# Editing a nanobody against an archaeal L7Ae-family protein

The target is a ribosomal L7Ae/L30e/S12e/Gadd45 family protein from Candidatus Parvarchaeota. The site is a helix with its neighbouring loops and strands, and the binder is a 125-residue nanobody. All structures and binding outcomes here are computed, not measured.

Target sequence: MEEKAKERLTEKIKKNEVVIGLNETVKAAKAGKIDTVVYANNLTDEIIRKLSALPVDKVEYEKDSEALSILCGKSFKVAVVGFKK

Starting nanobody: DVQLVESGGGLVQPGGSLRLSCAASGRLSSFWVTGWFRQAPGKEREFVVAIWNDGSTDDAVSLEGRFTISRDNAKNTVYLQINSLRPEDTAVYYCASTSRRRVINLGNVNEFSYWGQGTLVTVSS

Backbone model:
């Protein structure tokens, strides 16, 4: 459910159990340090392709990257968040 | 309408190399992504490597770069080069493609619309 995905994201952020940003998330995924990627609903095809090869679960956030940045408490747009194992 | 036919499989020695071919009946340039999967006995079909319409490639992280995909549009064929063959590479290798633009998981077989019948690669021990 989308509501439960948002609850997981909020809980993970509160516990500091996230990796924030595309490059950091891809790096962490390749290192085996994350199990899930949450991505904004407005990503370009190029960003989607970068995520597509990662051997992790992918969950679409219901809102865009601006909304995701607000949820993460960041002043920059957040396209991708990784959940630490 | 679209057919994919793999060839080039066979019995090979450990440490050897093999090149597989995937001949397409439709134009390769019309596909968003074309890739190779493999299925070892008793296991699920797994992603190996893919080539996107712009020529860029992505491979499975776990395979350590031993698998290289290439494309020859004039021959309407995609190739898989397998180097440093190991017994665990024994599998049926499948070519797959799709024209869908939103492919979020290359490891998900349901992302791909067209599949070949497969070609068997056996690596002796």

Numbering is sequential along each chain, not by an antibody scheme, and residues are the nanobody's unless marked as the target's. Initially, CDR1 touches target Asp45, CDR2 gathers around target Arg49, and CDR3 covers target Ser52 and a largely nonpolar patch formed by target Tyr39, Ile48, Leu51 and Lys58. Each mutant is made from the best design so far, the template.

## Asn105→Arg/Leu106→Arg

In CDR3, Asn105 grazes target Ser52 and Lys58, while Leu106 packs against target Ser52 and Ala53, sharing a backbone hydrogen bond with the serine. The mutant is predicted to bind less strongly than the template.

Arg105 gains a salt bridge to target Asp57, but Arg106 loses the backbone bond, the pose shifts, and Ile104 leaves target Tyr39 and Ile48. The new charge pair probably cannot repay those losses.

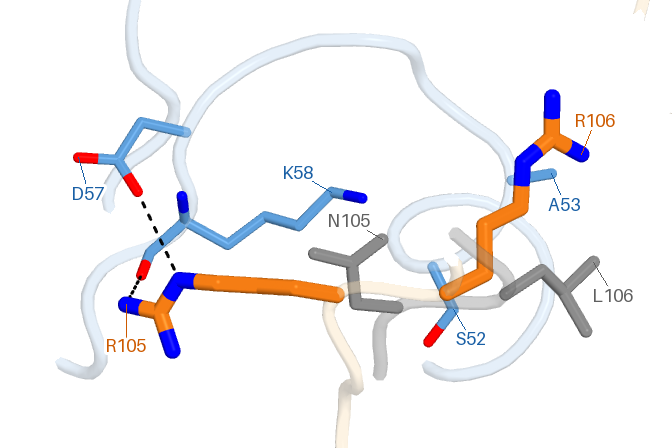
Asn105→Arg/Leu106→Arg, with old side chains gray, new ones orange, and target Ser52, Ala53, Asp57 and Lys58 blue. The close-ups each come from a single predicted structure, whose polar contacts are dashed; a bond that most other predictions lack is treated as absent in the text.

## Ser56→Arg/Leu106→Ile

Ser56 in CDR2 hydrogen-bonds to target Arg49, and Leu106 sits on target Ser52 and Ala53. The modelled interaction gains strength, and this mutant becomes the template.

Arg56 forms a salt bridge with target Glu46, though close to the like charge of target Arg49. Ile106 keeps leucine's contacts, and both it and Val103 add backbone hydrogen bonds to target Ser52. Either edit could be responsible.

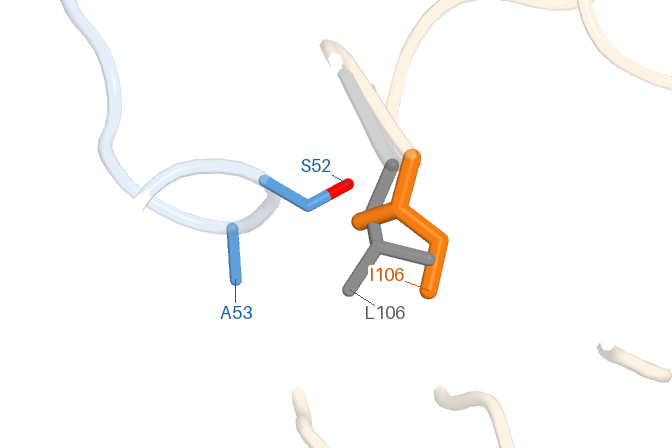
Leu106→Ile beside target Ser52 and Ala53.

## Asn53→Glu/Asp58→Leu/Ile106→Leu

In CDR2, Asn53 brushes target Arg49 and Asp58 rests on target Ala53; Ile106 holds target Ser52. The predicted effect is much weaker binding.

No reliable pose emerges. Leucine has already been accommodated at 106, so I suspect the CDR2 edits more.

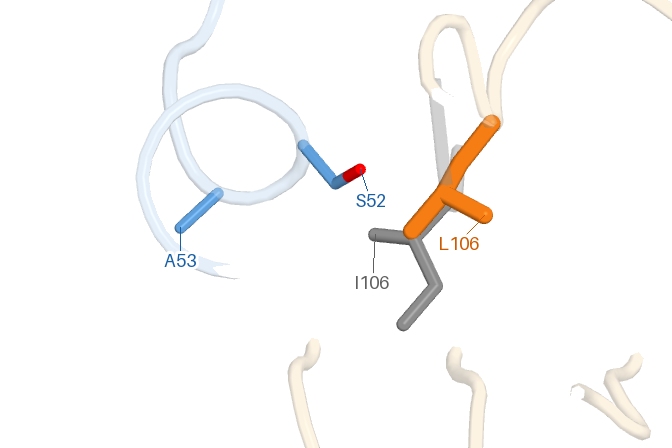
Ile106→Leu with target Ser52 and Ala53.

## Ser30→Thr/Trp32→Phe/Arg102→Gly

In CDR1, Ser30 has no lasting contact and Trp32 lies against target Asp45 and Arg49; Arg102 in CDR3 leans on target Ile48. The mutant is computed to bind more strongly, and all three edits are carried forward.

Phe32 packs against target Asp45 and Ile48, Thr30 stays free, and Gly102 hardly touches the target. In this template Arg101 pairs with target Asp45 and Val103 occupies the nonpolar patch. Glycine may let CDR3 settle this way, though its contribution is not isolated.

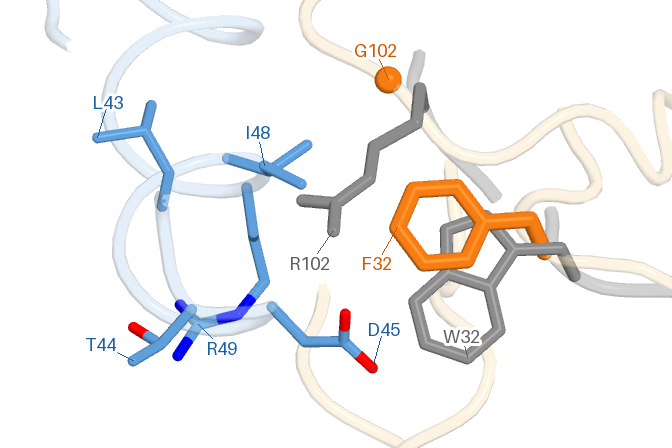
Trp32→Phe/Arg102→Gly near target Leu43, Asp45, Ile48 and Arg49.

## Gly102→Arg/Ile104→Met

Gly102 skims target Ile48 and Ser52, and the Ile104 backbone hydrogen-bonds to target Ser52 and Lys58. The predicted interaction loses strength against the template.

Arg102 forms a salt bridge with target Glu60, and Met104 reaches the nonpolar patch but lacks the bond to target Ser52. Backbone placement may matter more than the added side-chain contacts.

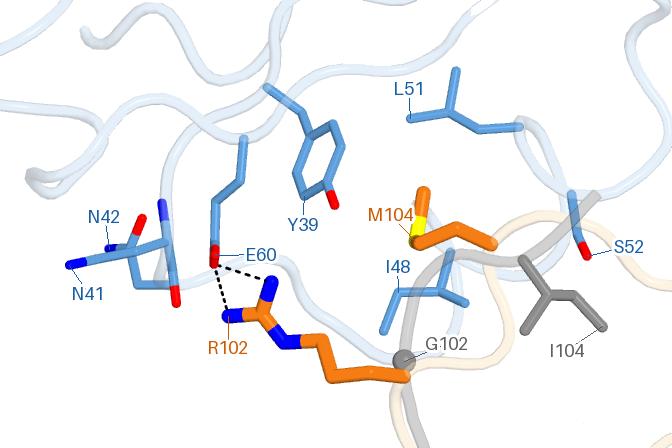
Gly102→Arg/Ile104→Met among target Tyr39, Asn41, Ile48, Leu51, Ser52 and Glu60.

## Phe32→Tyr/Gly102→Lys

Phe32 covers target Asp45 and Ile48, and Gly102 just reaches that isoleucine. Binding is expected to get much weaker.

Tyr32 trades its packing for a hydrogen bond to target Arg49, while Lys102 lies on target Ile48. The hydroxyl may draw the ring away, or lysine may crowd it out.

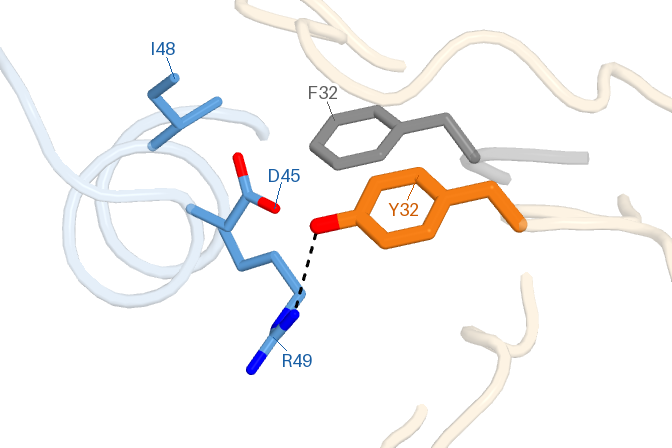
Phe32→Tyr with target Asp45, Ile48 and Arg49.

## Trp52→Gln/Asp54→Gln

In CDR2, Trp52 lies against target Arg49 and Ser52, and Asp54 forms a salt bridge with that arginine. The mutant is predicted to bind far less strongly than the template.

It cannot be placed with confidence. Glutamine offers neither a ring nor a charge, which probably leaves target Arg49 poorly held.

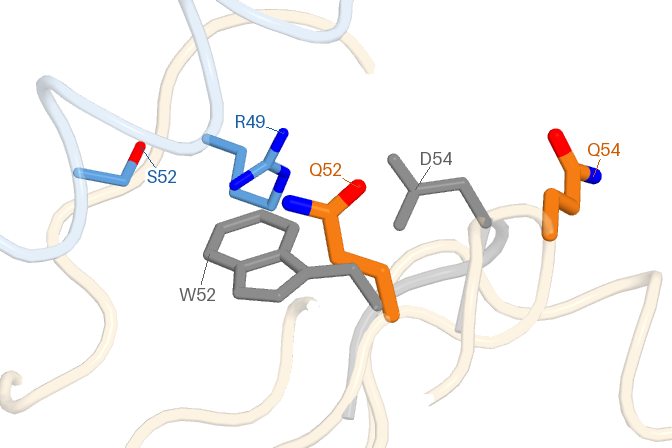
Trp52→Gln/Asp54→Gln laid onto the template's pose, beside target Arg49 and Ser52.

## Asp54→Tyr/Asp58→Ser

Asp54 pairs with target Arg49, and Asp58 touches target Ala53. The computed interaction loses a great deal of strength.

The pose is uncertain, but removing two negative charges near target Arg49 is a plausible cause.

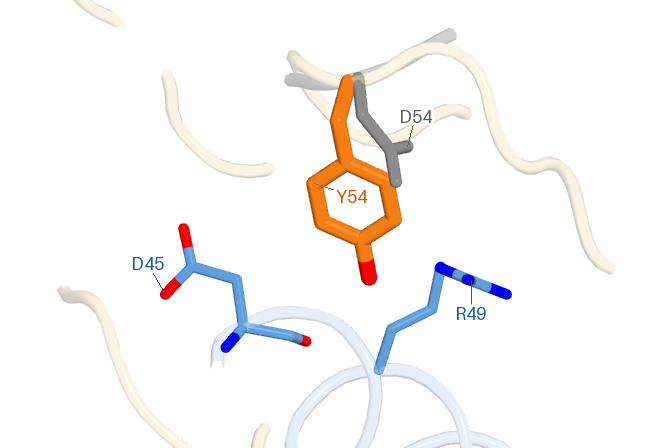
Asp54→Tyr laid onto the template's pose, near target Asp45 and Arg49.

## Phe32→Tyr/Arg56→Thr/Asp58→Arg

Phe32 contacts target Asp45 and Ile48, Arg56 lies along target Arg49, and Asp58 meets target Ala53. The expected effect is far weaker binding.

There is no dependable pose. Arg58 might be repelled by target Arg49, and Tyr32 is again a suspect.

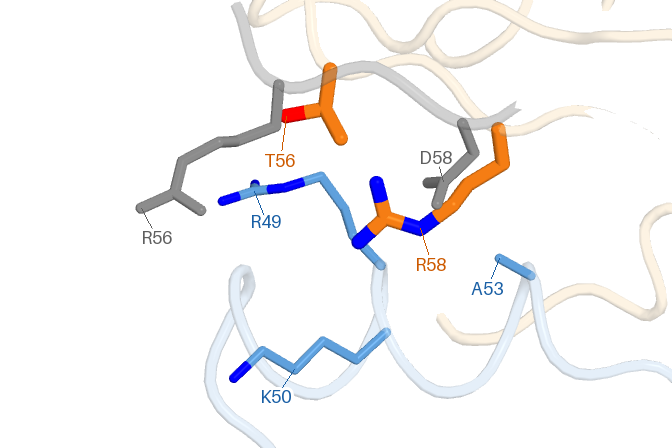
Arg56→Thr/Asp58→Arg with target Arg49, Lys50 and Ala53.

## Asp58→Pro/Ile104→Val/Asn105→Ile

Asp58 rests on target Ala53; Ile104 bonds through its backbone to target Ser52 and Lys58, which Asn105 only brushes. The mutant is modelled as binding much less strongly.

No clear arrangement is found. Proline removes a charge and could distort the backbone, but the CDR3 edits may contribute too.

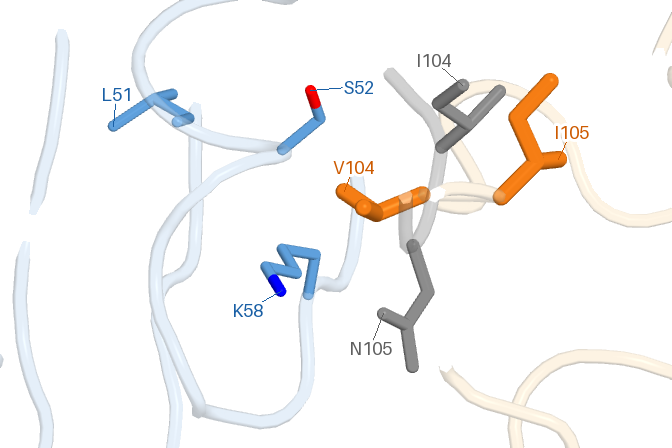
Ile104→Val/Asn105→Ile beside target Leu51, Ser52 and Lys58.

## Asn53→Leu/Arg101→Gly

Asn53 now grazes target Asp45. Arg101 forms a salt bridge with that aspartate, hydrogen-bonds to the backbone of target Leu43 and packs against target Ile48. The predicted interaction weakens sharply.

The complex has no trustworthy pose. Glycine can replace none of arginine's side-chain contacts, making it the likelier cause.

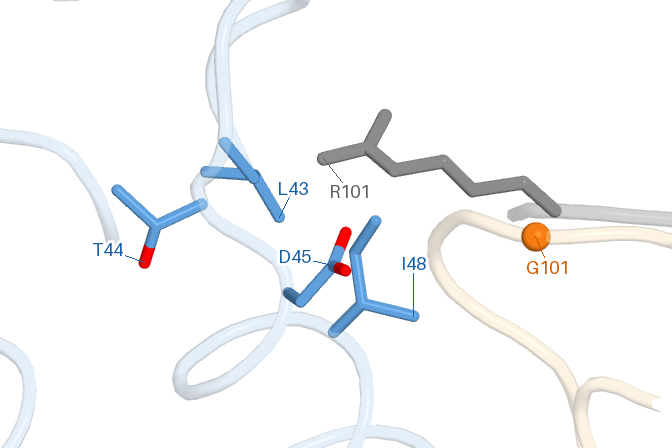
Arg101→Gly laid onto the template's pose, with target Leu43, Thr44, Asp45 and Ile48.

## Gly102→Asp/Ile104→Val/Asn105→Lys

Gly102 and Asn105 lightly touch target Ser52, while the Ile104 backbone bonds to it and to target Lys58. Binding is expected to become much weaker.

Without a credible pose, contacts cannot explain this, although both filling position 102 and introducing Val104 have accompanied earlier losses.

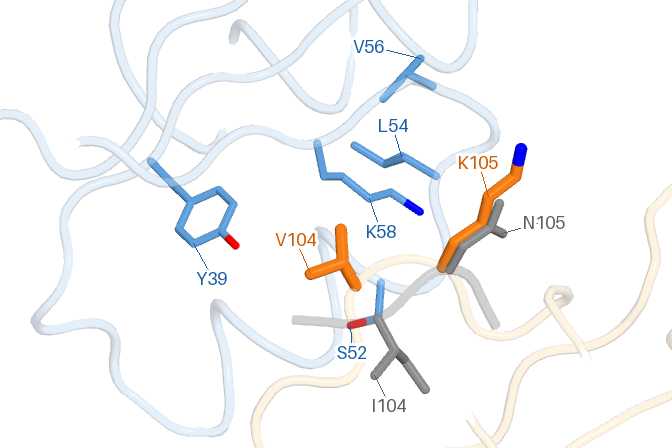
Ile104→Val/Asn105→Lys laid onto the template's pose, near target Tyr39, Ser52, Val56 and Lys58.

## Trp52→Asp/Arg101→Val

Trp52 covers target Arg49 and Ser52, and Arg101 engages target Leu43, Asp45 and Ile48. The mutant is computed to bind far less strongly.

Its position is unresolved. Shortening both side chains probably strips support from CDR2 and CDR3 at once.

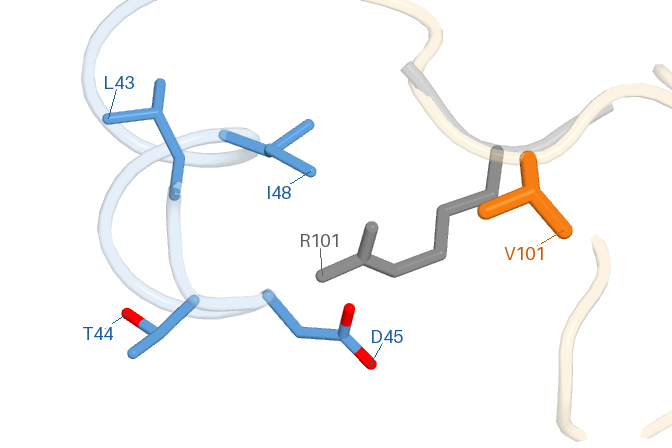
Arg101→Val laid onto the template's pose, beside target Leu43, Thr44, Asp45 and Ile48.

## Gly102→Arg/Val103→Leu

Gly102 skims target Ile48 and Ser52, and Val103 fills the nonpolar patch. The modelled interaction loses much of its strength.

Arg102 contacts target Leu43 and Ile48, Leu103 leaves the patch and makes a backbone bond to target Ser52, and Phe32 loses target Asp45. Bulk at 102 may be rearranging the loop.

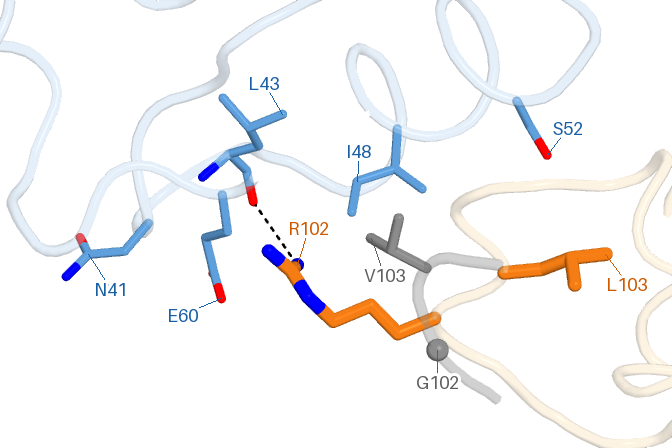
Gly102→Arg/Val103→Leu with the template laid onto the new pose, near target Asn41, Leu43, Ile48, Ser52 and Glu60.

## Arg56→Tyr/Asn105→Tyr/Ile106→Ser

Arg56 adjoins target Arg49, Asn105 brushes target Ser52 and Lys58, and Ile106 packs and bonds to that serine. The predicted effect is much weaker binding.

No convincing pose results. Serine may offer too little packing surface, or the tyrosines may not fit.

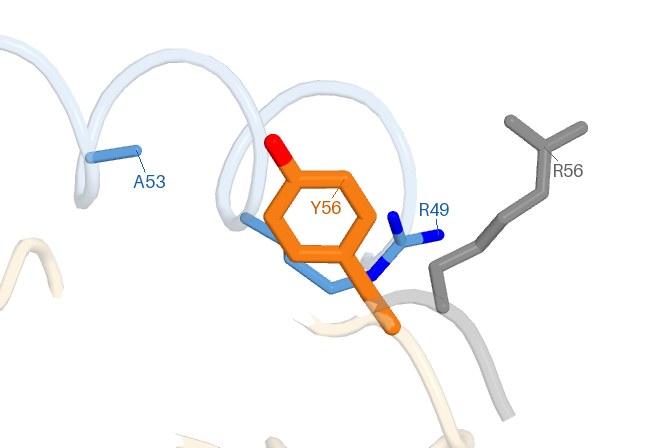
Arg56→Tyr with target Arg49 and Ala53.

## Arg56→Gly/Asp58→Glu

Arg56 packs against target Arg49 despite their like charges, and Asp58 touches target Ala53. The mutant is predicted to bind more strongly and becomes the template.

Glu58 keeps target Ala53 and reaches target Arg49 to form a salt bridge. Gly56 makes little contact, and Trp52 loses target Ser52. Removing a positive neighbour and lengthening the acid probably suit the target's arginine together.

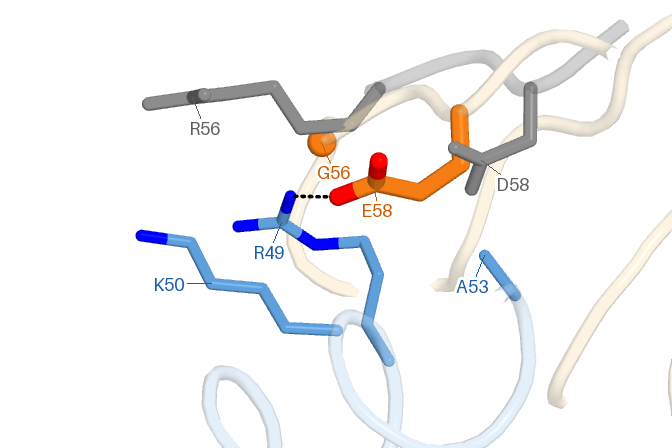
Arg56→Gly/Asp58→Glu beside target Arg49, Lys50 and Ala53.

## Val103→Leu/Ile104→Val/Ile106→Pro

Val103 occupies the nonpolar patch, Ile104 bonds to target Ser52 and Lys58, and Ile106 pairs backbones with target Ser52. The computed interaction is far weaker than the template's.

Leu103 keeps the patch, but Val104 loses the bond to target Lys58, and Pro106 makes no stable contact. Proline lacks an amide hydrogen and restricts the backbone, so it plausibly breaks the pairing.

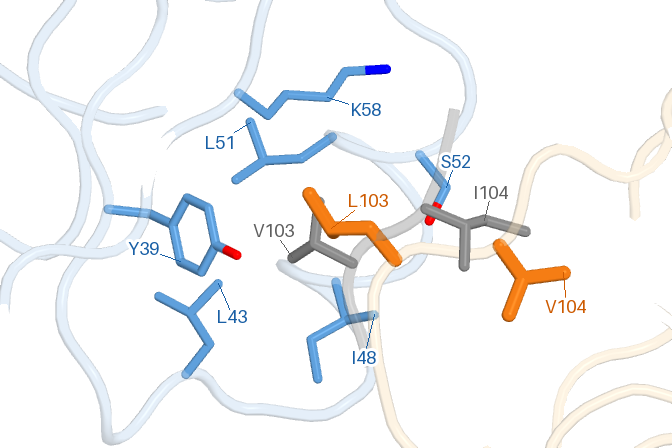
Val103→Leu/Ile104→Val among target Tyr39, Ile48, Leu51, Ser52 and Lys58.

## What this target wants

The best design carries Ser30→Thr/Trp32→Phe/Ser56→Gly/Asp58→Glu/Arg102→Gly/Leu106→Ile. It is predicted to bind far better than the start, with a confidently modelled interface.

Final nanobody: DVQLVESGGGLVQPGGSLRLSCAASGRLSTFFVTGWFRQAPGKEREFVVAIWNDGGTEDAVSLEGRFTISRDNAKNTVYLQINSLRPEDTAVYYCASTSRRGVINIGNVNEFSYWGQGTLVTVSS

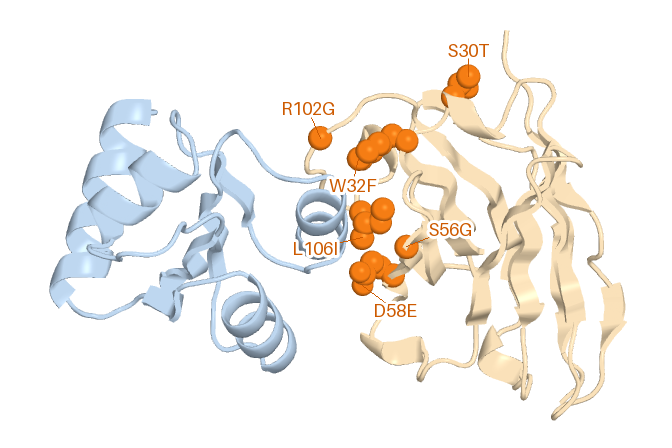
The final complex, with the target pale blue, the nanobody pale orange and side chains that differ from the start as orange spheres.

The predictions favor an aromatic ring and acids around target Arg49, supplied by Trp52, Asp54 and Glu58, with a small neighbour at 56. At target Asp45 and Ile48, they favor the nonpolar ring of Phe32 and the long, positive Arg101. Further along CDR3, they favor glycine at 102, a compact aliphatic Val103 on the nonpolar patch, and isoleucines at 104 and 106, whose backbones together hold target Ser52 and Lys58.

They disfavor losing the CDR2 acids, shortening Trp52 or Arg101, tyrosine at 32, charged side chains at 102, valine or methionine at 104, and proline or polar residues at 106. Because every mutant combines edits, each single-position preference remains an inference.